Designing a small protein to bind the acetylase RimI

How can a small protein grip a surface where exposed strand backbone, charged side chains and aromatic rings lie close together? Each polar group it buries gives up water and needs a new partner. Here that surface belongs to ribosomal protein S18 acetylase RimI from Roseobacteraceae, and the binder has 84 residues. All structures and binding outcomes below are computer predictions, not measurements.

Target: MSSLQILPASAACPADIDDMLKRSCARLLCADYPPDLLRAVLPVLGRARPELLSAAEYFVAVRAGRVVGAGGWSRETPFGRPGVAGLGHIRHVAVCPDHQRQGIGRALFGRIEATGQAAGVRSFLCLSTRNAVRFYGAMGFAAQGEVELHLGPGVYFPAVQMKREM

Starting binder: MNLDKFKGKFTLFSIEKEEKDEDGVEILYVIFKHKETGEKIKAKVKYKNGEFKVEPKDPKASEETLEEFKKVAKKHKDLLISAF

Here is the predicted structure of the unmutated complex.
Amino acid sequence: MSSLQILPASAACPADIDDMLKRSCARLLCADYPPDLLRAVLPVLGRARPELLSAAEYFVAVRAGRVVGAGGWSRETPFGRPGVAGLGHIRHVAVCPDHQRQGIGRALFGRIEATGQAAGVRSFLCLSTRNAVRFYGAMGFAAQGEVELHLGPGVYFPAVQMKREM
Amino acid sequence: MNLDKFKGKFTLFSIEKEEKDEDGVEILYVIFKHKETGEKIKAKVKYKNGEFKVEPKDPKASEETLEEFKKVAKKHKDLLISAF
Repeated sequence: MSSLQILPASAACPADIDDMLKRSCARLLCADYPPDLLRAVLPVLGRARPELLSAAEYFVAVRAGRVVGAGGWSRETPFGRPGVAGLGHIRHVAVCPDHQRQGIGRALFGRIEATGQAAGVRSFLCLSTRNAVRFYGAMGFAAQGEVELHLGPGVYFPAVQMKREM
Repeated sequence: MNLDKFKGKFTLFSIEKEEKDEDGVEILYVIFKHKETGEKIKAKVKYKNGEFKVEPKDPKASEETLEEFKKVAKKHKDLLISAF
């Protein structure tokens, strides 16, 4: 029985992270989003941004030598701005569809919370997919309102703005 | 469609881009979406002195509609401030 390890994303091959993200997007979002939209967003949601792969606060969950989840936070906003002191931004959290309900998301968030707290984060903001709202609710986030994210020309992705006080 | 008829709930649809005005104040170009009709209304959003100023592109927007946009902006304050 292999233990779950939470490691910096730099400890994993980027292709392995991207493969997990692609499978997660394709299989976990289909109940909440139309197929044409998922096809349009897969190039964005199925790939880890380079700045996250090199960030100290972006992590992978590894079990039995396999990437089974990823996620982190940043002070920099999702819009590329420096951010506001004390506010952390949840970044690209996903779990392998074959490893759901094994505490992987909670383990990733535990690391996010611990590192955020050490860095002076007083609250986290996330832009949650519809399917993840219950997960973030269980992690102590409260929904603030619906938003659609502009992910490319003509591509708008419905999400829920959620916030957690530390 | 009469824009003064839009009462009720709007969502923050998207944050399109930013620029600065002549005084260096950052402006967000935002779209609000009417939940029932799906109509999208572009506006400029500024944040100064703890308040949002919302300037819809359509000059015929009612005061009621402007107040709804301000309420939506306030609800999404943390996100909007993050985009400046």

Residues numbered above 84 belong to the target; the rest are the binder's unless marked. Each trial mutates the current lead, the best design so far.

Trial 1. Do glutamine in place of Ser14, serine in place of His76 and aspartate in place of Phe84 reduce predicted binding?

Result: Yes, sharply, and no reliable complex emerges. In the lead, His76 reaches from the helix to hydrogen-bond with target Gln161 and the Glu146 backbone, Ser14 rests against Tyr156, and Phe84 makes a backbone hydrogen bond to target Arg81. Serine may be too short to replace histidine, though any of the three could be responsible.

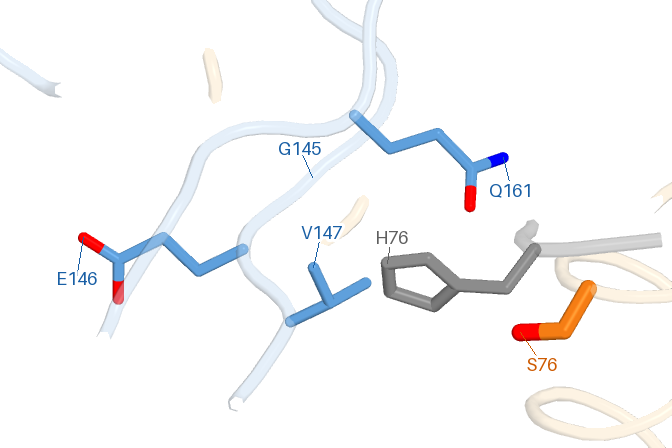
Serine (orange) in place of His76 (gray), with target Gly145, Glu146, Val147 and Gln161 (blue). Only one of the repeated predictions is pictured each time, with dashes for its possible hydrogen bonds; some don't hold up in repeat predictions, and the text doesn't count them.

Trial 2. Are phenylalanine in place of Glu16, proline in place of Asp78 and tyrosine in place of Leu79 likely to strengthen binding?

Result: No, predicted binding is far weaker, with no dependable placement. Glu16 only grazes the target, but Asp78 forms a salt bridge with Lys163, and Leu79 nestles against target Phe79, Leu127 and Gln161. Proline removes the charge and may distort the helix, while tyrosine may crowd the site.

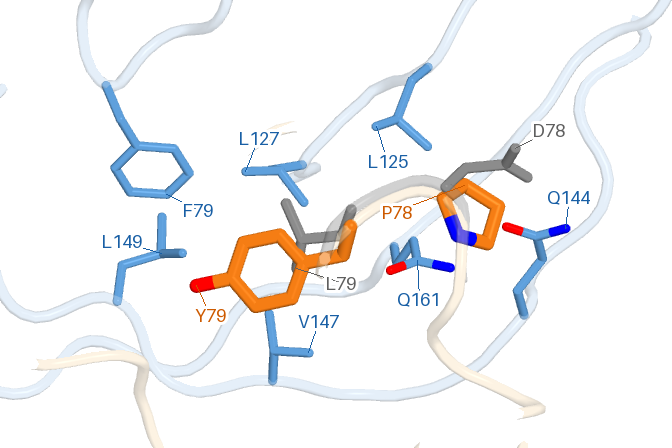
Tyrosine in place of Leu79 and proline in place of Asp78, near target Phe79, Leu125, Leu127 and Gln161.

Trial 3. How is the thermodynamic favourability of binding affected by alanine in place of Lys5?

Result: It is predicted to rise, and this becomes the current lead. Lysine has no steady partner, whereas alanine sits against target Ala143 and Gln144. Phe6 also meets Glu146 and Asp78 hydrogen-bonds to Gln144, although some packing on target Thr77 and Phe79 disappears. A small methyl group probably lets the binder's loop settle closer.

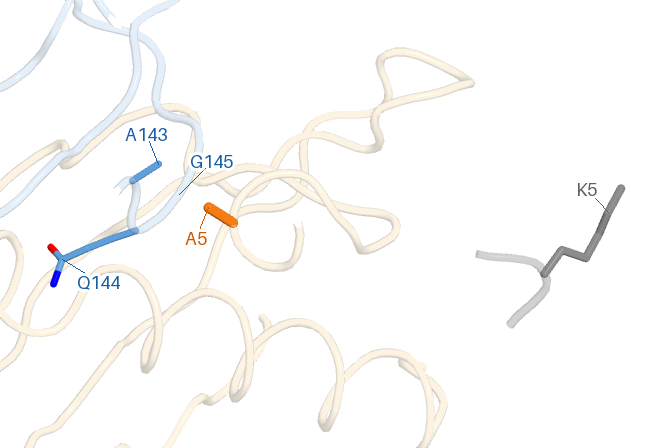
Alanine in place of Lys5 near target Ala143, Gln144 and Gly145, with the old binder overlaid on the new pose.

Trial 4. Should arginine in place of Lys33 with phenylalanine in place of Lys35 be considered a gain-of-binding variant?

Result: No, it loses predicted binding. The lysines form salt bridges with target Glu148 and Glu146 respectively, and neither replacement keeps a steady contact. Ala5 also loses its packing. Since arginine retains the charge, geometry may matter too.

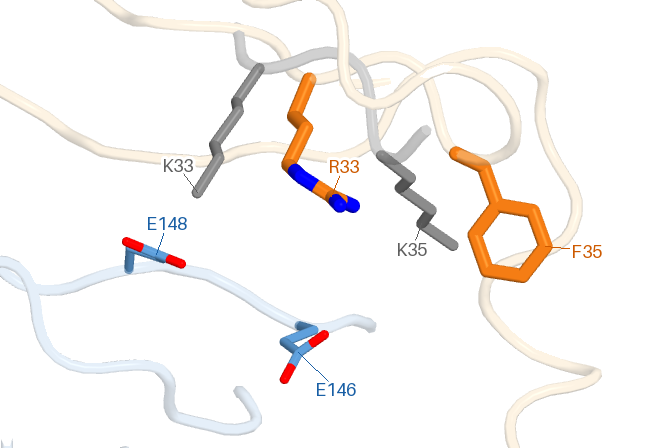
Arginine in place of Lys33 and phenylalanine in place of Lys35, with target Glu146 and Glu148.

Trial 5. Do glutamate in place of Lys35 and serine in place of Asp78 strengthen the binder's hold?

Result: No, modelled binding gets much weaker, and the pose becomes uncertain. The mutations remove the salt-bridge partners of target Glu146 and Lys163, and the new glutamate may also repel Glu146.

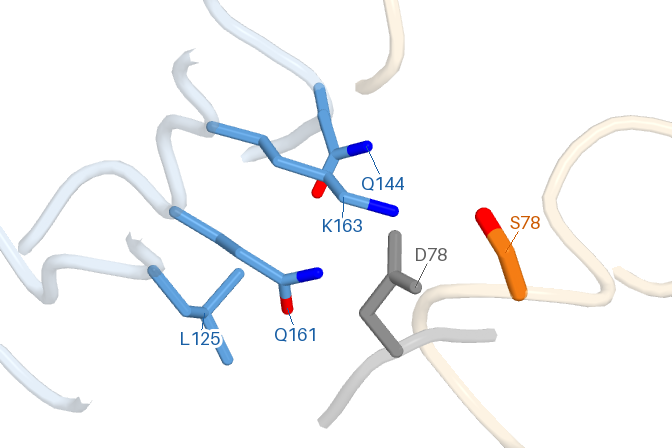
Serine in place of Asp78, overlaid on the earlier pose, near target Leu125, Gln144 and Lys163.

Trial 6. Do glutamine in place of Ala5 and glycine in place of Lys33 reduce predicted binding?

Result: Yes, greatly. Position 5 leaves target Ala143 and Gln144, and the salt bridge to Glu148 vanishes, although Phe13 gains a backbone hydrogen bond there. Glutamine, like lysine, may be too long for position 5, and flexible glycine may loosen the binder's second strand.

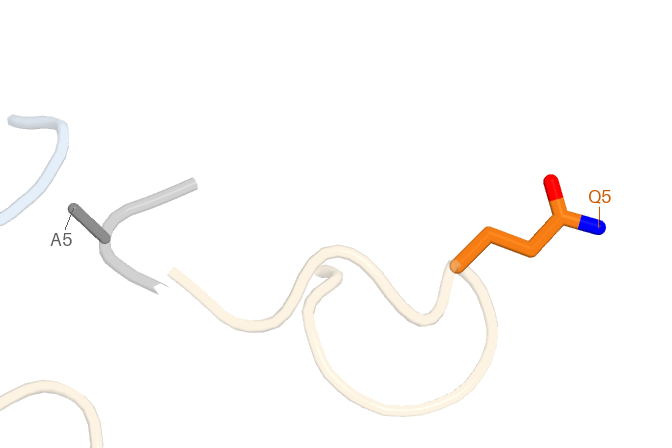
Glutamine in place of Ala5, with the old binder overlaid on the new pose and no target residue near enough to draw.

Trial 7. Are aspartate in place of Ser14 and glutamine in place of Ala83 likely to strengthen binding?

Result: Yes, the prediction improves, and both are kept. Serine only brushes target Tyr156, whereas aspartate, a good acceptor, hydrogen-bonds from the first strand to both His150 and Tyr156. Gln83 turns a glancing contact with target Arg81 into a backbone hydrogen bond. Either mutation could supply the gain.

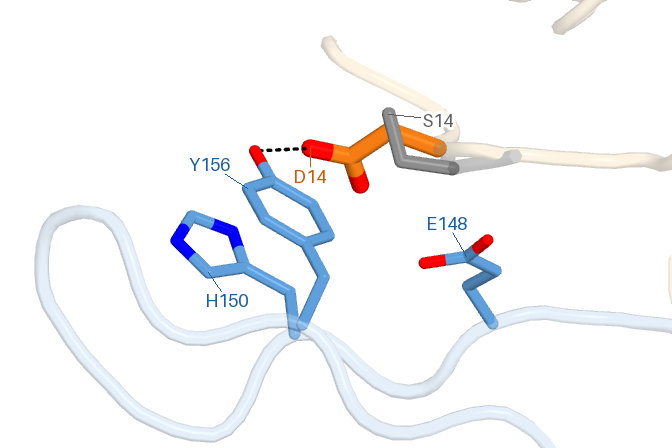
Aspartate in place of Ser14, with target Glu148, His150 and Tyr156.

Trial 8. How does arginine in place of Lys40 affect the favourability of binding?

Result: It is essentially unaffected in the model, so the lead stands. This third-strand lysine has no steady contact, and arginine merely skims target Tyr156.

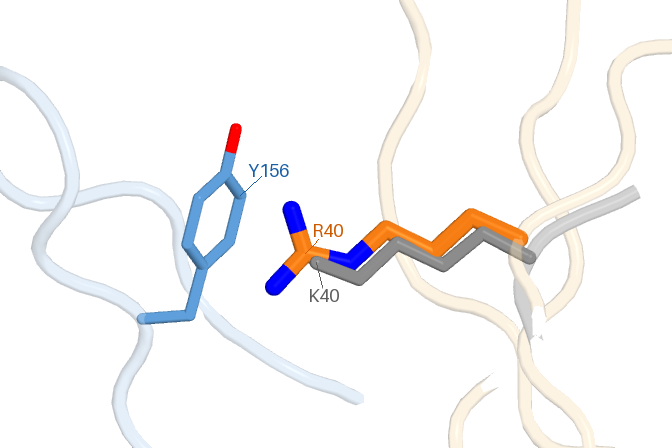
Arginine in place of Lys40, near target Tyr156.

Trial 9. Should methionine in place of Lys75 be considered a gain-of-binding mutation?

Result: No, the predicted loss is large. Both side chains only graze target Gln144 and Gln161 from the helix, yet Ala5 loses its packing and Asn2 its hydrogen bond to the Ala143 backbone. The harm therefore seems indirect, through a shift of the binder's N-terminal loop.

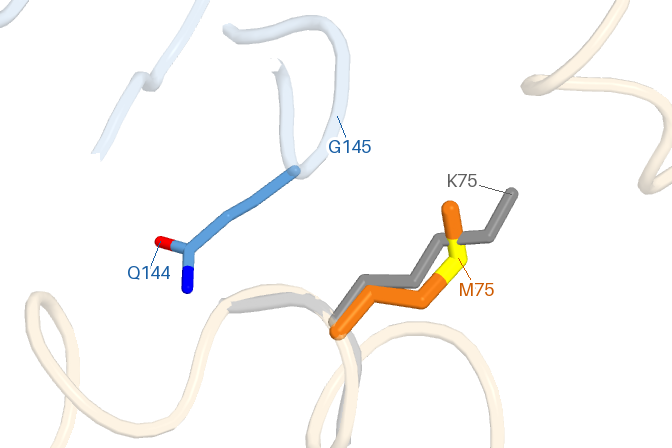
Methionine in place of Lys75, near target Gln144 and Gly145.

Trial 10. Do asparagine in place of Phe6, tyrosine in place of Lys35 and tyrosine in place of Gln83 strengthen the binder's hold?

Result: No, computed binding gets weaker. Phe6 lies against target Ala143, Glu146 and Val160, contacts that the smaller, polar asparagine gives up. Tyr35 cannot form the Glu146 salt bridge, and Asn2 and Ala5 disengage. New packing between Tyr83 and target Phe79 apparently cannot compensate.

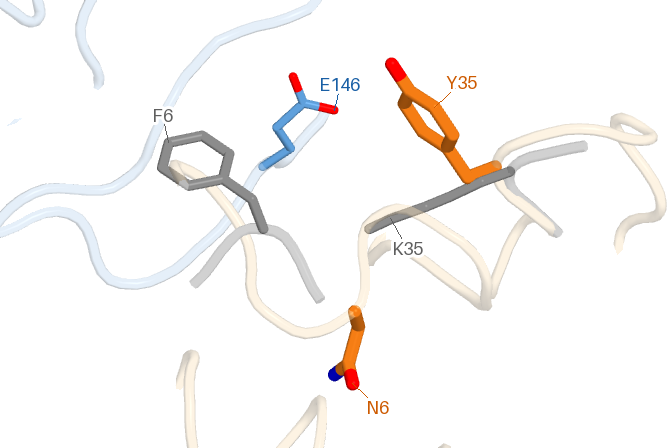
Asparagine in place of Phe6 and tyrosine in place of Lys35 near target Glu146, with the old binder overlaid on the new pose.

Trial 11. Do valine in place of Thr11, arginine in place of Lys40 and alanine in place of Ser82 reduce predicted binding?

Result: No, they increase it, and all three carry forward. The contacts do not explain why: position 11 still touches target Glu146, position 40 has no steady partner, and position 82 remains peripheral. Valine suits strands and alanine suits helices, so the binder's fold may be steadier.

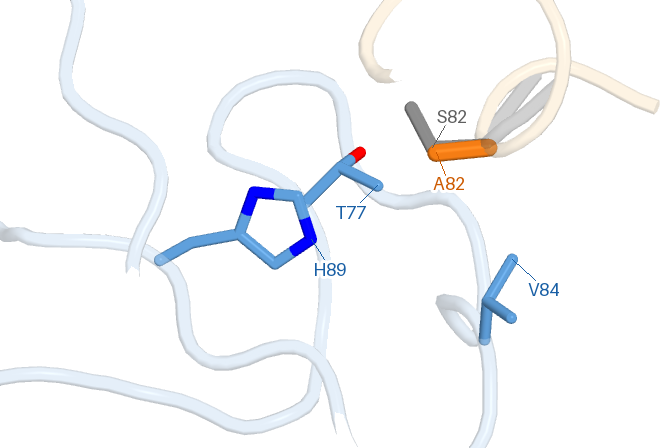
Alanine in place of Ser82, with target Thr77, Val84 and His89.

Trial 12. Are tyrosine in place of Phe6, glutamate in place of Lys35 and arginine in place of Lys75 likely to strengthen binding?

Result: No, they are expected to weaken it. Tyr6 trades phenylalanine's contacts for target Gly145, perhaps because its hydroxyl fits poorly near Val160. Charge reversal at position 35 breaks the Glu146 salt bridge. Arg75 leans on Gln144, while Ala5 and Val11 lose their packing.

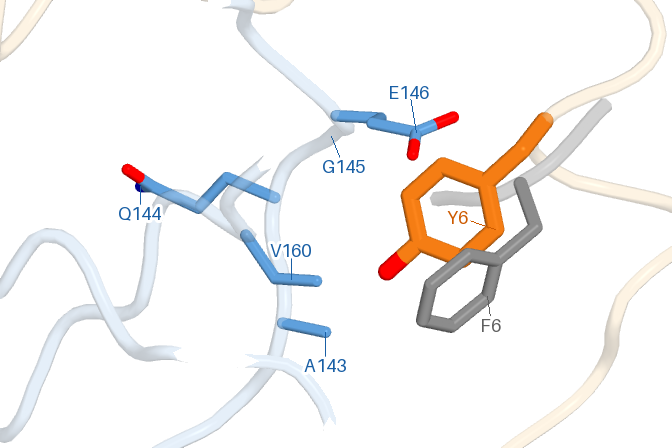
Tyrosine in place of Phe6, with target Ala143, Gly145, Glu146 and Val160.

Trial 13. How does methionine in place of Lys75 affect the favourability of binding in the current lead?

Result: It falls steeply in the prediction. Methionine now presses against target Gln144 and Gly145, as does Phe6, but Ala5 again loses its seat. New contacts may be worth less than the arrangement they displace.

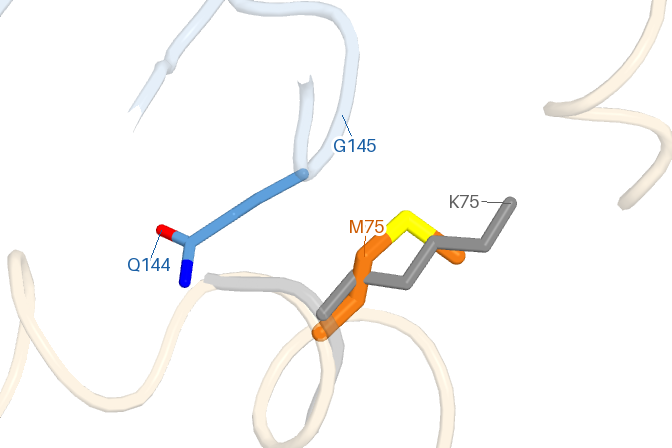
Methionine in place of Lys75, beside target Gln144 and Gly145.

Trial 14. Should threonine in place of Phe13, glycine in place of Glu18 and tyrosine in place of Ile41 together be considered a gain-of-binding variant?

Result: Yes, it gains predicted binding and becomes the current lead. Thr13 keeps contact with target Glu148 but leaves Tyr156, Gly18 forfeits a salt bridge to target Arg81, and position 41 stays off the interface. Val11 gains packing against Val147 and Glu148, and Lys33 against Glu148. A smaller residue at 13 may let the strands fit closer, though its effect is not isolated.

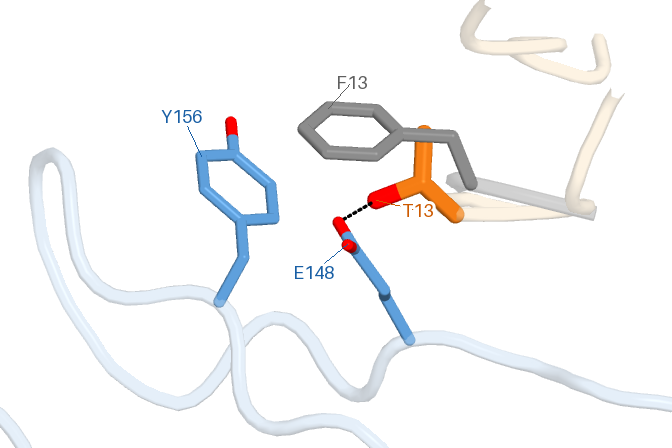
Threonine in place of Phe13, with target Glu148 and Tyr156.

Trial 15. Do proline in place of Lys17, glycine in place of Pro59 and valine in place of Lys75 strengthen the binder's hold?

Result: No, modelled binding weakens. Position 17 loses a faint contact with target Arg81, position 59 has no steady partner, and Val75 only skims the target. Asn2 and Ala5 detach as in trial 9, which points to position 75, although proline could also disturb the first strand.

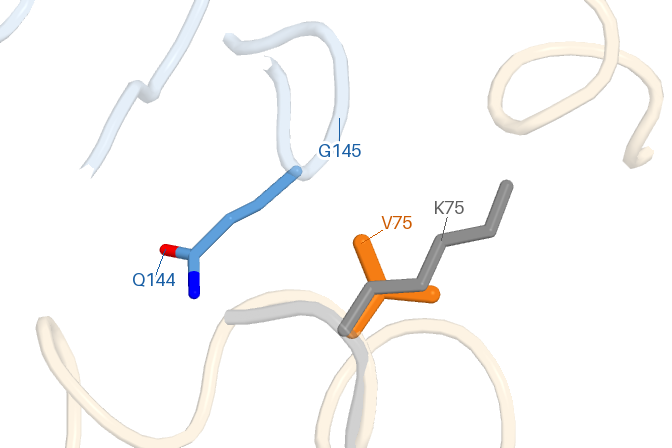
Valine in place of Lys75, near target Gln144 and Gly145.

Trial 16. Does glutamate in place of Lys71 reduce binding?

Result: No, predicted binding holds, and the lead is unchanged. Neither side chain steadily touches the target, which probably explains why this helix position tolerates charge reversal, even though Val11 slips off Val147.

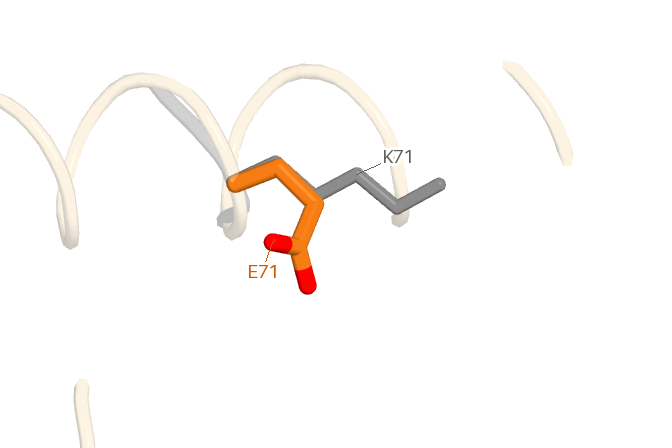
Glutamate in place of Lys71, with no target residue near enough to draw.

Trial 17. Are tyrosine in place of Gly8, lysine in place of Glu26 and valine in place of Lys75 likely to strengthen binding?

Result: No, they are predicted to weaken it. Loop positions 8 and 26 lack steady contacts before and after, and position 75 still only grazes the target. Asn2 and Ala5 both lose target Ala143, again suggesting that replacing Lys75 unsettles their loop.

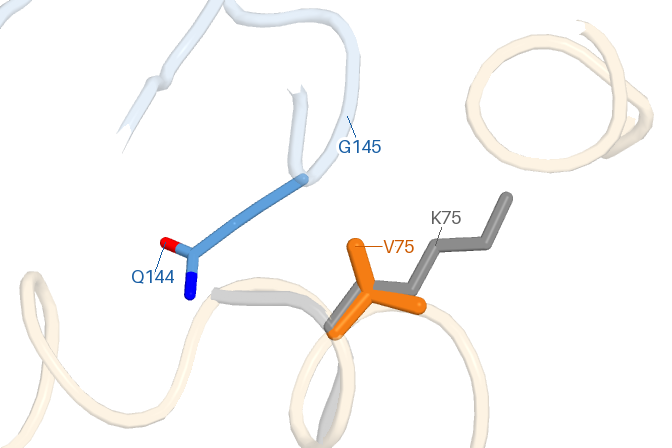
Valine in place of Lys75, beside target Gln144 and Gly145.

The best design comes from trial 14, includes the mutations from trials 3, 7 and 11, and is predicted to bind far better than the start.

Final binder: MNLDAFKGKFVLTDIEKGEKDEDGVEILYVIFKHKETGERYKAKVKYKNGEFKVEPKDPKASEETLEEFKKVAKKHKDLLIAQF

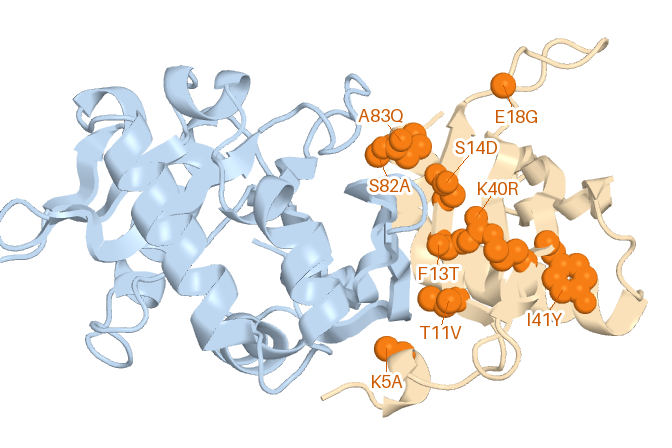
The final complex, with the target pale blue, the binder pale orange and side chains that differ from the start as orange spheres.

The predictions favour a binder that follows the target strand from Ala143 to His150. In the confidently modelled final complex, small Ala5 and aromatic Phe6 cover the Ala143 end, Val11 and Thr13 lie along the strand, and Leu12 pairs backbones with Glu148. Asp14 hydrogen-bonds to His150, while Lys33 and Lys35 offer positive charges to Glu148 and Glu146. Arg40 now hydrogen-bonds to Tyr156, although it makes no clear difference when tried alone.

On the helix, the favoured design keeps hydrogen-bonding His76 against Glu146 and Gln161, acidic Asp78 against Lys163 and nonpolar Leu79 against Leu125, with polar Gln83 reaching target Thr77 and Arg81. Much of this evidence comes from combined mutations. The predictions argue against long side chains at position 5, polar replacements for Phe6, breaking the salt bridges at 33, 35 and 78, and replacing Lys75, which seems to matter more than its slight contact suggests.